A minibinder against an actinomycete flavodoxin-like protein

We began with a 64-residue minibinder lying across helices and a strand of its target, a flavodoxin-like domain-containing protein from Actinomycetota. Every structure and every effect on binding here came from computation, and none from experiment.

The target: MINVAVIYYSETGSIKGLAAAAAEGATTAGADVRLLSAEDASNDDMEWADVVLFGTPSHYGTIAAGLKTYIDSTGDLWRAGKLAGKVYGAFVSSASTHGGQETTLTNFTTIFTHWGGIIVPPGFTAPVPLVEQMQSGNPHGAGHVAGFGNPPTEFALDAARHQALRAVKVAARLTFDATSAQ

The starting design: MSEKDRELYESLSPNDKALFDRFVRRAKKAGVPEELAIRNASKHLKFLLSNPGESVTFHTSKDD

Folding the sequences together gives this model.
């Protein structure tokens, strides 16, 4: 059994939709899922998870303050070595096409690197034509350009589902190998 | 299907019913027991209809 925490920050509901799709994708892969707002998430949820997926709007090209507050609260877990070896990924929204989705997602990889995490982005690996993924997708993490509150497209929702499913499958392989090594 | 899950389903718009049905179908294809697939679909739709900042847990086996 793989445990997944989907931890999101959403003011207008765009990330809420992507987070629900990520939870669906993880559930489809057979995981138990805690779908948590950043306000509700605890360090116990982080410790419980084999996979942690973070969702944020891009605020000036970076992680929204509400989610970063949660992330900064995990210092005791980091010092205890309890964040290492987990699978991590992130998904994002922005108001504009060039609203900093890549910079926000790349910032997460620096965080995950400090934790000693295993980073699993979606890449261009969904079961849809490659050209469509290149035109509309984001290999760093599922993304949605919301404008002034437009809901996620079906393509963005499918990308979040796929990203979560892929993360669970990778974690399952790592959990099996770790059990075998010990 | 629980009475609460049926009441939720019957209250959904046609588009939301389609989302519910798709969720159940996908979960069952992945081997999730039908009872859990329906319960998780109800939680999924409730989450989408709720205020921002909600939290919810999905289970894929009956082991607690």

The binder's second and third helices rested on the target helix bearing K16, A20 and E24. A loop then passed the target's Y8 and S37 and led into a strand, where the binder's V56 and F58 made backbone hydrogen bonds with the target's L35 and V33. Each mutant was built on the best design so far, the incumbent, and compared with it.

The first mutant combined P52→Y and G53→Y in that loop. The proline grazed the target's S10, E11 and K16, while the glycine's backbone hydrogen-bonded to Y8 and S37. The pair was predicted to weaken binding greatly and had no reliable pose. Two large rings may have crowded the turn, though neither could be blamed alone.

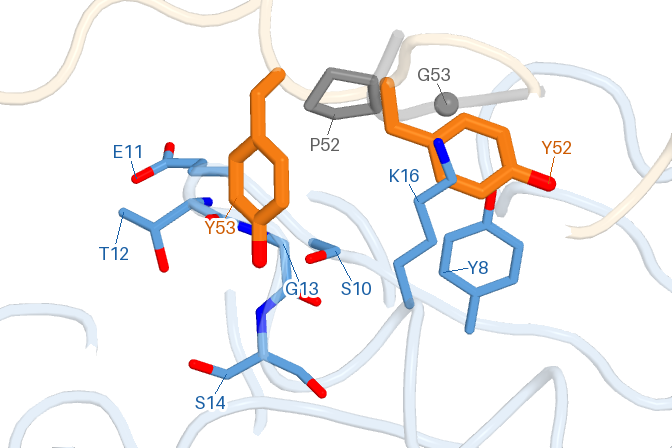
P52→Y and G53→Y overlaid on the earlier pose near Y8, S10 and K16, with old side chains gray, new ones orange and target residues blue. Here and below, any dashes link polar atoms that lie close in one sampled model; a bond that most other predictions lack is treated as absent in the text.

Next came S55→E. The serine lay against the target's L36 and D40, hydrogen-bonding to D40 and the backbone of S37. This mutant ranked far lower, and its placement was uncertain. Glutamate probably lost the hydroxyl's bonds while bringing a negative charge up to an aspartate.

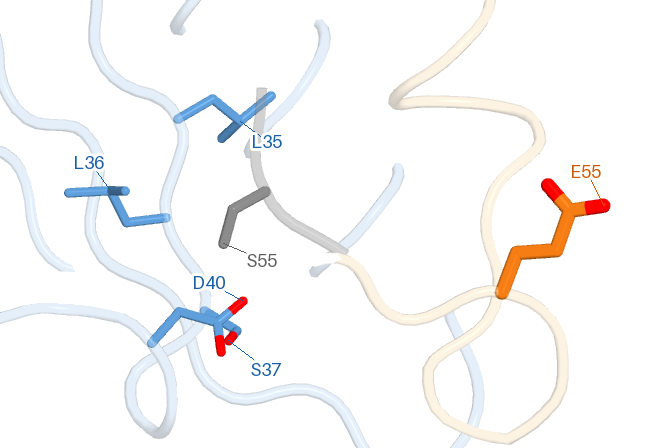
S55→E overlaid on the earlier pose, beside the target's L36, S37 and D40.

T60→I changed a threonine just beyond the binder's strand, which touched the target's T27, G30 and A31 and hydrogen-bonded to G30 and D32. Binding was predicted to weaken, and no dependable pose emerged. Isoleucine is branched like threonine but has no hydroxyl, suggesting that polarity mattered here.

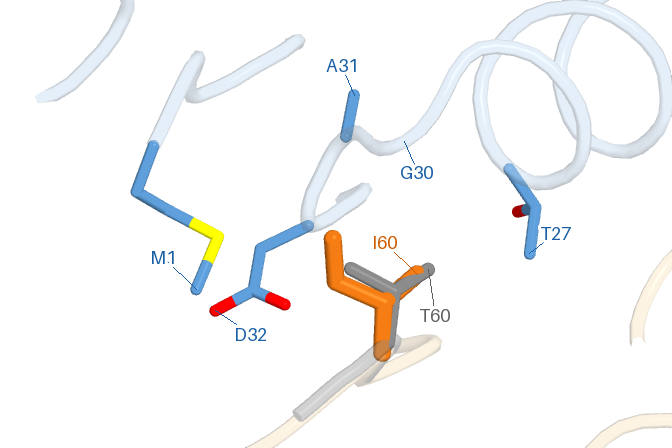
T60→I near the target's T27, G30, A31 and D32.

We then come to H44→I with N51→G. The histidine, in the third helix, rested on the target's A20, and the loop asparagine bonded to K16 through its backbone. This mutant ranked higher and became the incumbent. I44 now packed against the target's E24, and G51 kept the backbone bond. Elsewhere, the binder's R22 left the target's E154 and R161, losing both a salt bridge and a like-charge pairing, and T60 left T27. Better helix packing or an easier turn at glycine could each explain the gain.

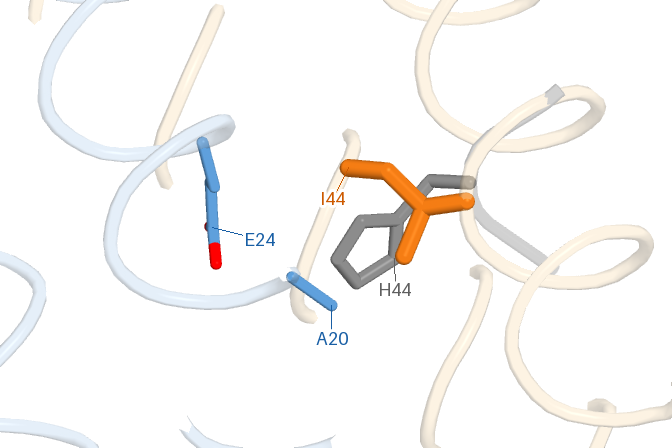
H44→I beside the target's A20 and E24.

P52→L and G53→D returned to the loop, where proline brushed the target's S10 and K16 and glycine's backbone bonded to S37. The mutant fell far below the incumbent in rank, without a trustworthy pose. Both replacements of G53 had now fared badly, as if the turn needed glycine, but each had come with a change at 52.

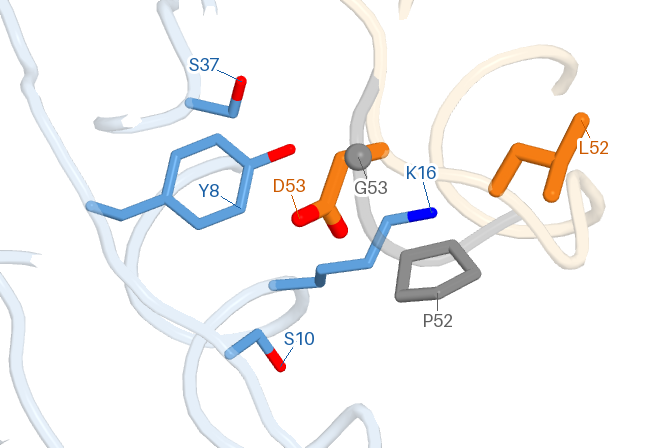
P52→L and G53→D near the target's Y8, S10, K16 and S37.

In the third helix, F47→W was paired with L48→Q. The phenylalanine nestled among the target's Y8, K16, A20 and L35, its backbone bonded to K16, and the leucine also covered A20. The prediction was for much weaker binding, with no settled pose. Tryptophan may have been too large, or glutamine too polar for this patch.

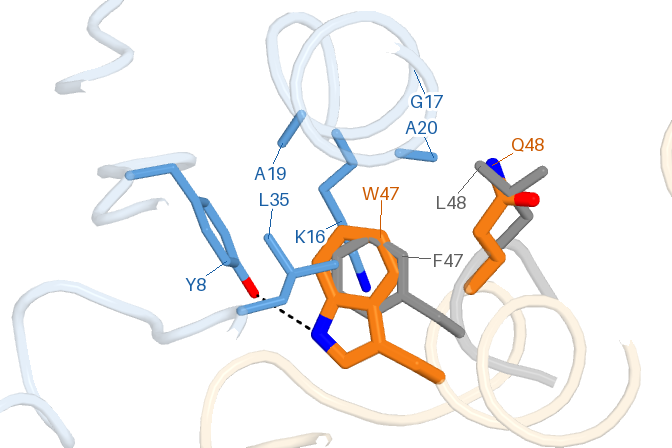
F47→W and L48→Q among the target's Y8, K16, A20 and L35.

Another mutant joined F23→E to P52→L. The binder's F23, in the second helix, packed against the target's E24, while P52 skimmed S10 and K16. It ranked far lower and could not be placed with confidence. Repulsion between the new glutamate and E24 was plausible, although the leucine might also have contributed.

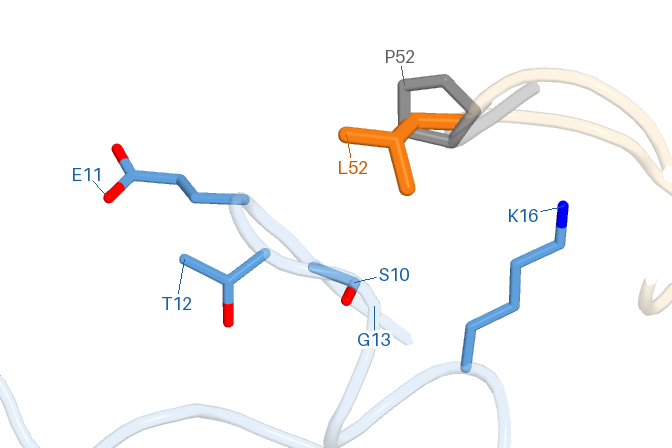
P52→L beside the target's S10, E11 and K16.

F23→Y and R26→A altered neighbouring turns of that helix. Both residues met the target's E24, phenylalanine by packing and arginine by a salt bridge, and the arginine also lay against the like-charged R161. Together the mutations were predicted to weaken binding sharply, leaving the pose uncertain. Losing the salt bridge was a likely cost, but the added hydroxyl was never tested alone.

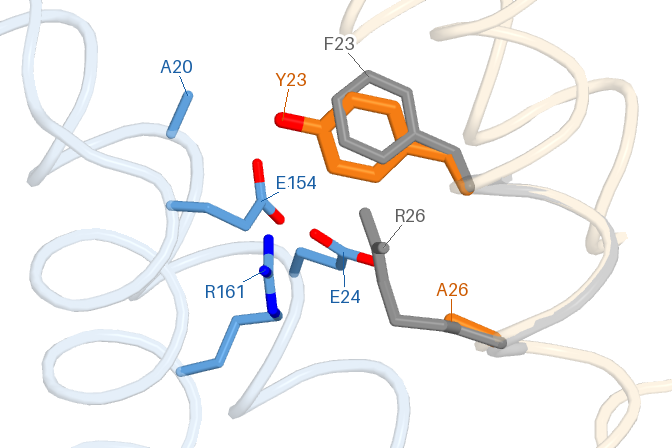
F23→Y and R26→A overlaid on the earlier pose, near the target's E24 and R161.

Then came P52→E with K62→A. The proline had only glancing contact with the target's S10 and K16, and the lysine, in the binder's tail, had no lasting partner. Predicted binding strengthened, so both mutations were carried forward. E52 just reached K16, A62 made no regular contact, and T60 stopped packing on the target's G30. Glutamate near a lysine might have helped electrostatically, but the contacts did not explain the gain.

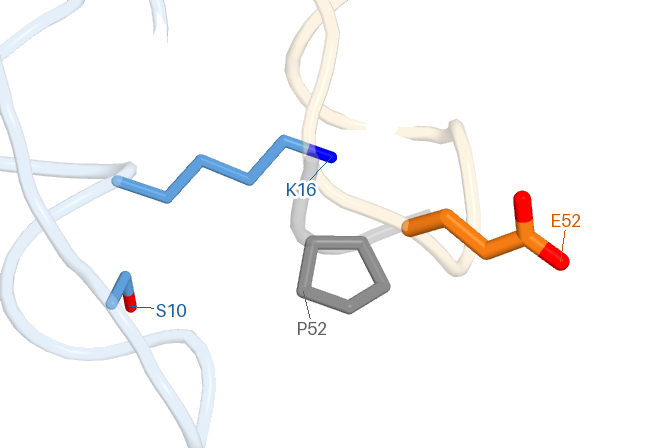
P52→E near the target's S10 and K16.

On this new incumbent, V32→E was combined with E52→N. The binder's V32, in a loop, lightly touched the target's T27 and T28, as E52 did K16. The rank dropped steeply, and no credible pose remained. Removing the charge near K16 may have hurt, as may replacing a hydrophobic valine with an acid.

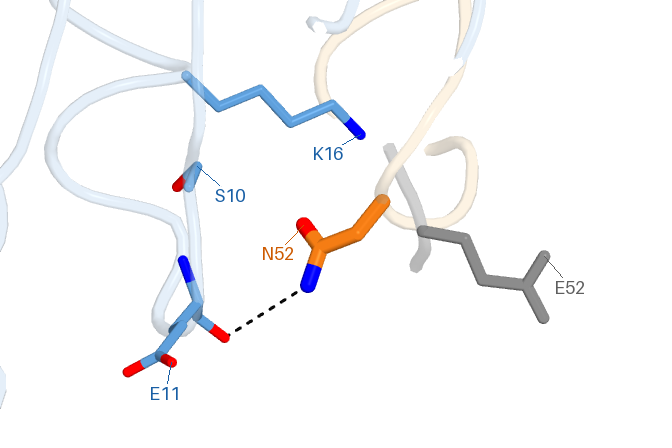
E52→N near the target's S10, E11 and K16.

A30→P and V56→I affected separate parts of the binder. The alanine, in the second helix, had packed on the target's T28 in the starting design, and the valine's backbone paired with L35. Binding was predicted to be far weaker, and the pose was unresolved. Proline tends to disrupt helices, making it the likelier cause, though the larger isoleucine could not be cleared.

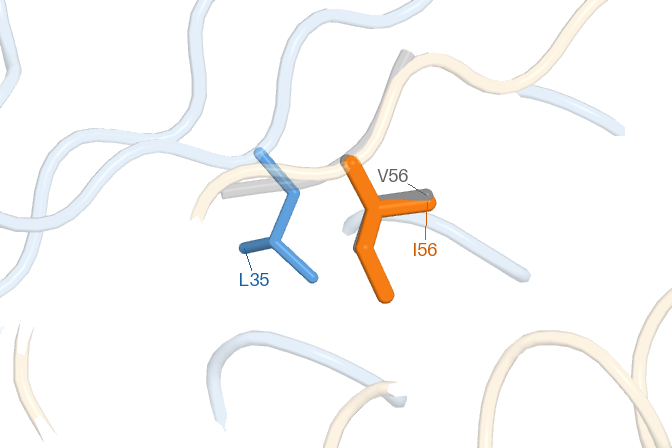
V56→I beside the target's L35.

A27→L enlarged a second-helix residue that scarcely reached the target's T28. This mutant ranked much lower. The leucine packed on the target's T27, while the binder's F58 lost its contact there and T60 regained G30. The new side chain seemed to have displaced a useful ring, so adding a contact did not mean improving the fit.

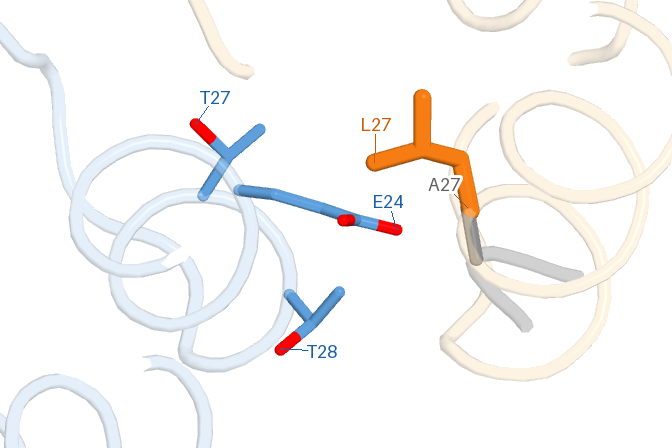
A27→L near the target's E24, T27 and T28.

V32→A shortened the binder's valine at the fringe of the target's T27 and T28. It was predicted to weaken binding substantially. Alanine made no sustained contact, and although T60 regained G30, the binder's S55 lost its bond to S37 and its packing on D40. Such distant changes suggested that valine supported the binder's own shape, which would also fit the earlier result with glutamate.

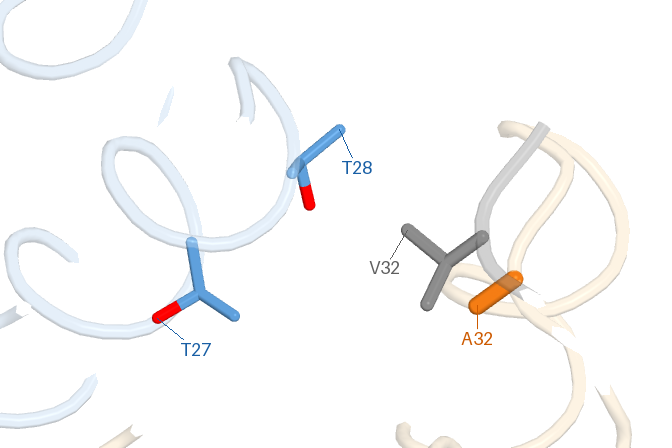
V32→A near the target's T27 and T28.

F47→L replaced the binder's ring among the target's Y8, K16, A20 and L35. The mutant ranked well below the incumbent, a large drop, and lacked a convincing pose. Leucine was still hydrophobic, but probably could not fill the site as phenylalanine did. With the tryptophan mutant, this pointed to a need for a particular size and shape.

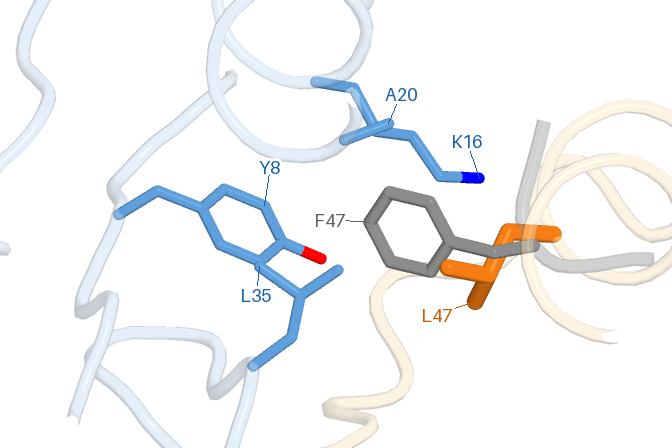
F47→L overlaid on the earlier pose, among the target's Y8, K16, A20 and L35.

F23→I exchanged the binder's ring against the target's E24 for a branched side chain. It was predicted to strengthen binding and became the incumbent. Isoleucine packed on the same glutamate, so the contacts offered no clear explanation. A compact nonpolar group may simply have fitted better, consistent with the poor showing of mutants containing glutamate or tyrosine here.

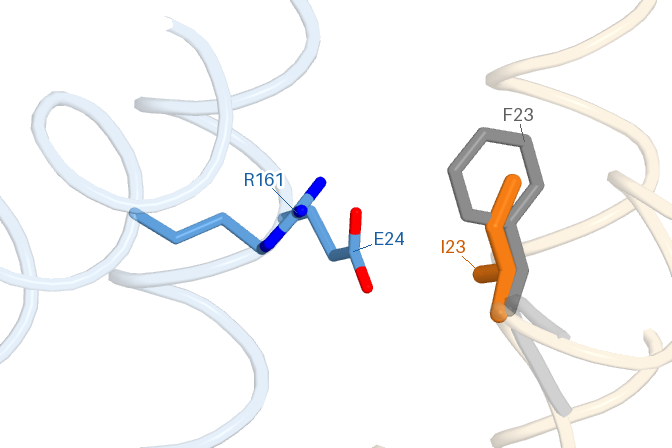
F23→I near the target's E24 and R161.

That mutant was the best overall. Carrying F23→I, H44→I, N51→G, P52→E and K62→A, it ranked far higher than the starting design and had a confidently predicted interface.

The final design: MSEKDRELYESLSPNDKALFDRIVRRAKKAGVPEELAIRNASKILKFLLSGEGESVTFHTSADD

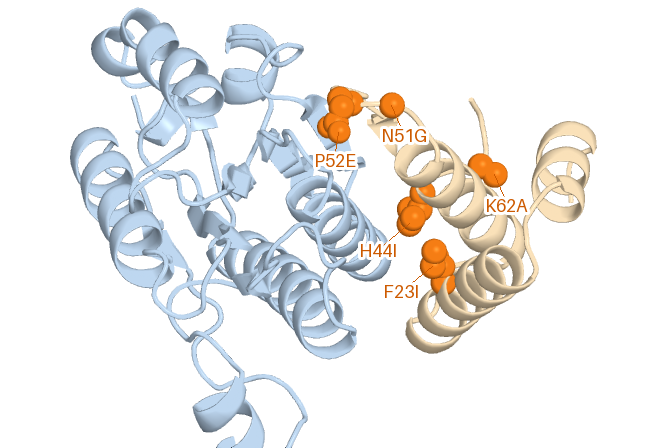
The final complex, with the target pale blue, the binder pale orange and side chains that differ from the start as orange spheres.

So what did this target want? Along its helix, the predictions favored phenylalanine at binder position 47, filling the site between Y8, K16, A20 and L35, with L48 alongside. Around the target's E24, they favored compact hydrophobic residues at 23 and 44 and a salt bridge from R26, although only the isoleucine at 23 was tested alone.

Along the target's strand, they favored backbone pairing from V56 and F58, flanked by small hydroxyl-bearing residues: S55 facing S37 and D40, and T60 facing D32. In the binder's connecting loop, S50 and G51 held the target's K16, G53 and E54 bonded to S37 and Y8, and the top-ranked designs had glutamate at 52.

The predictions argued against an acid at binder position 55, losing the hydroxyl at 60, bulk at 27, and shrinking V32 or F47. Less certainly, since these mutations came in pairs, they also discouraged replacing G53, removing R26 or putting proline into the second helix.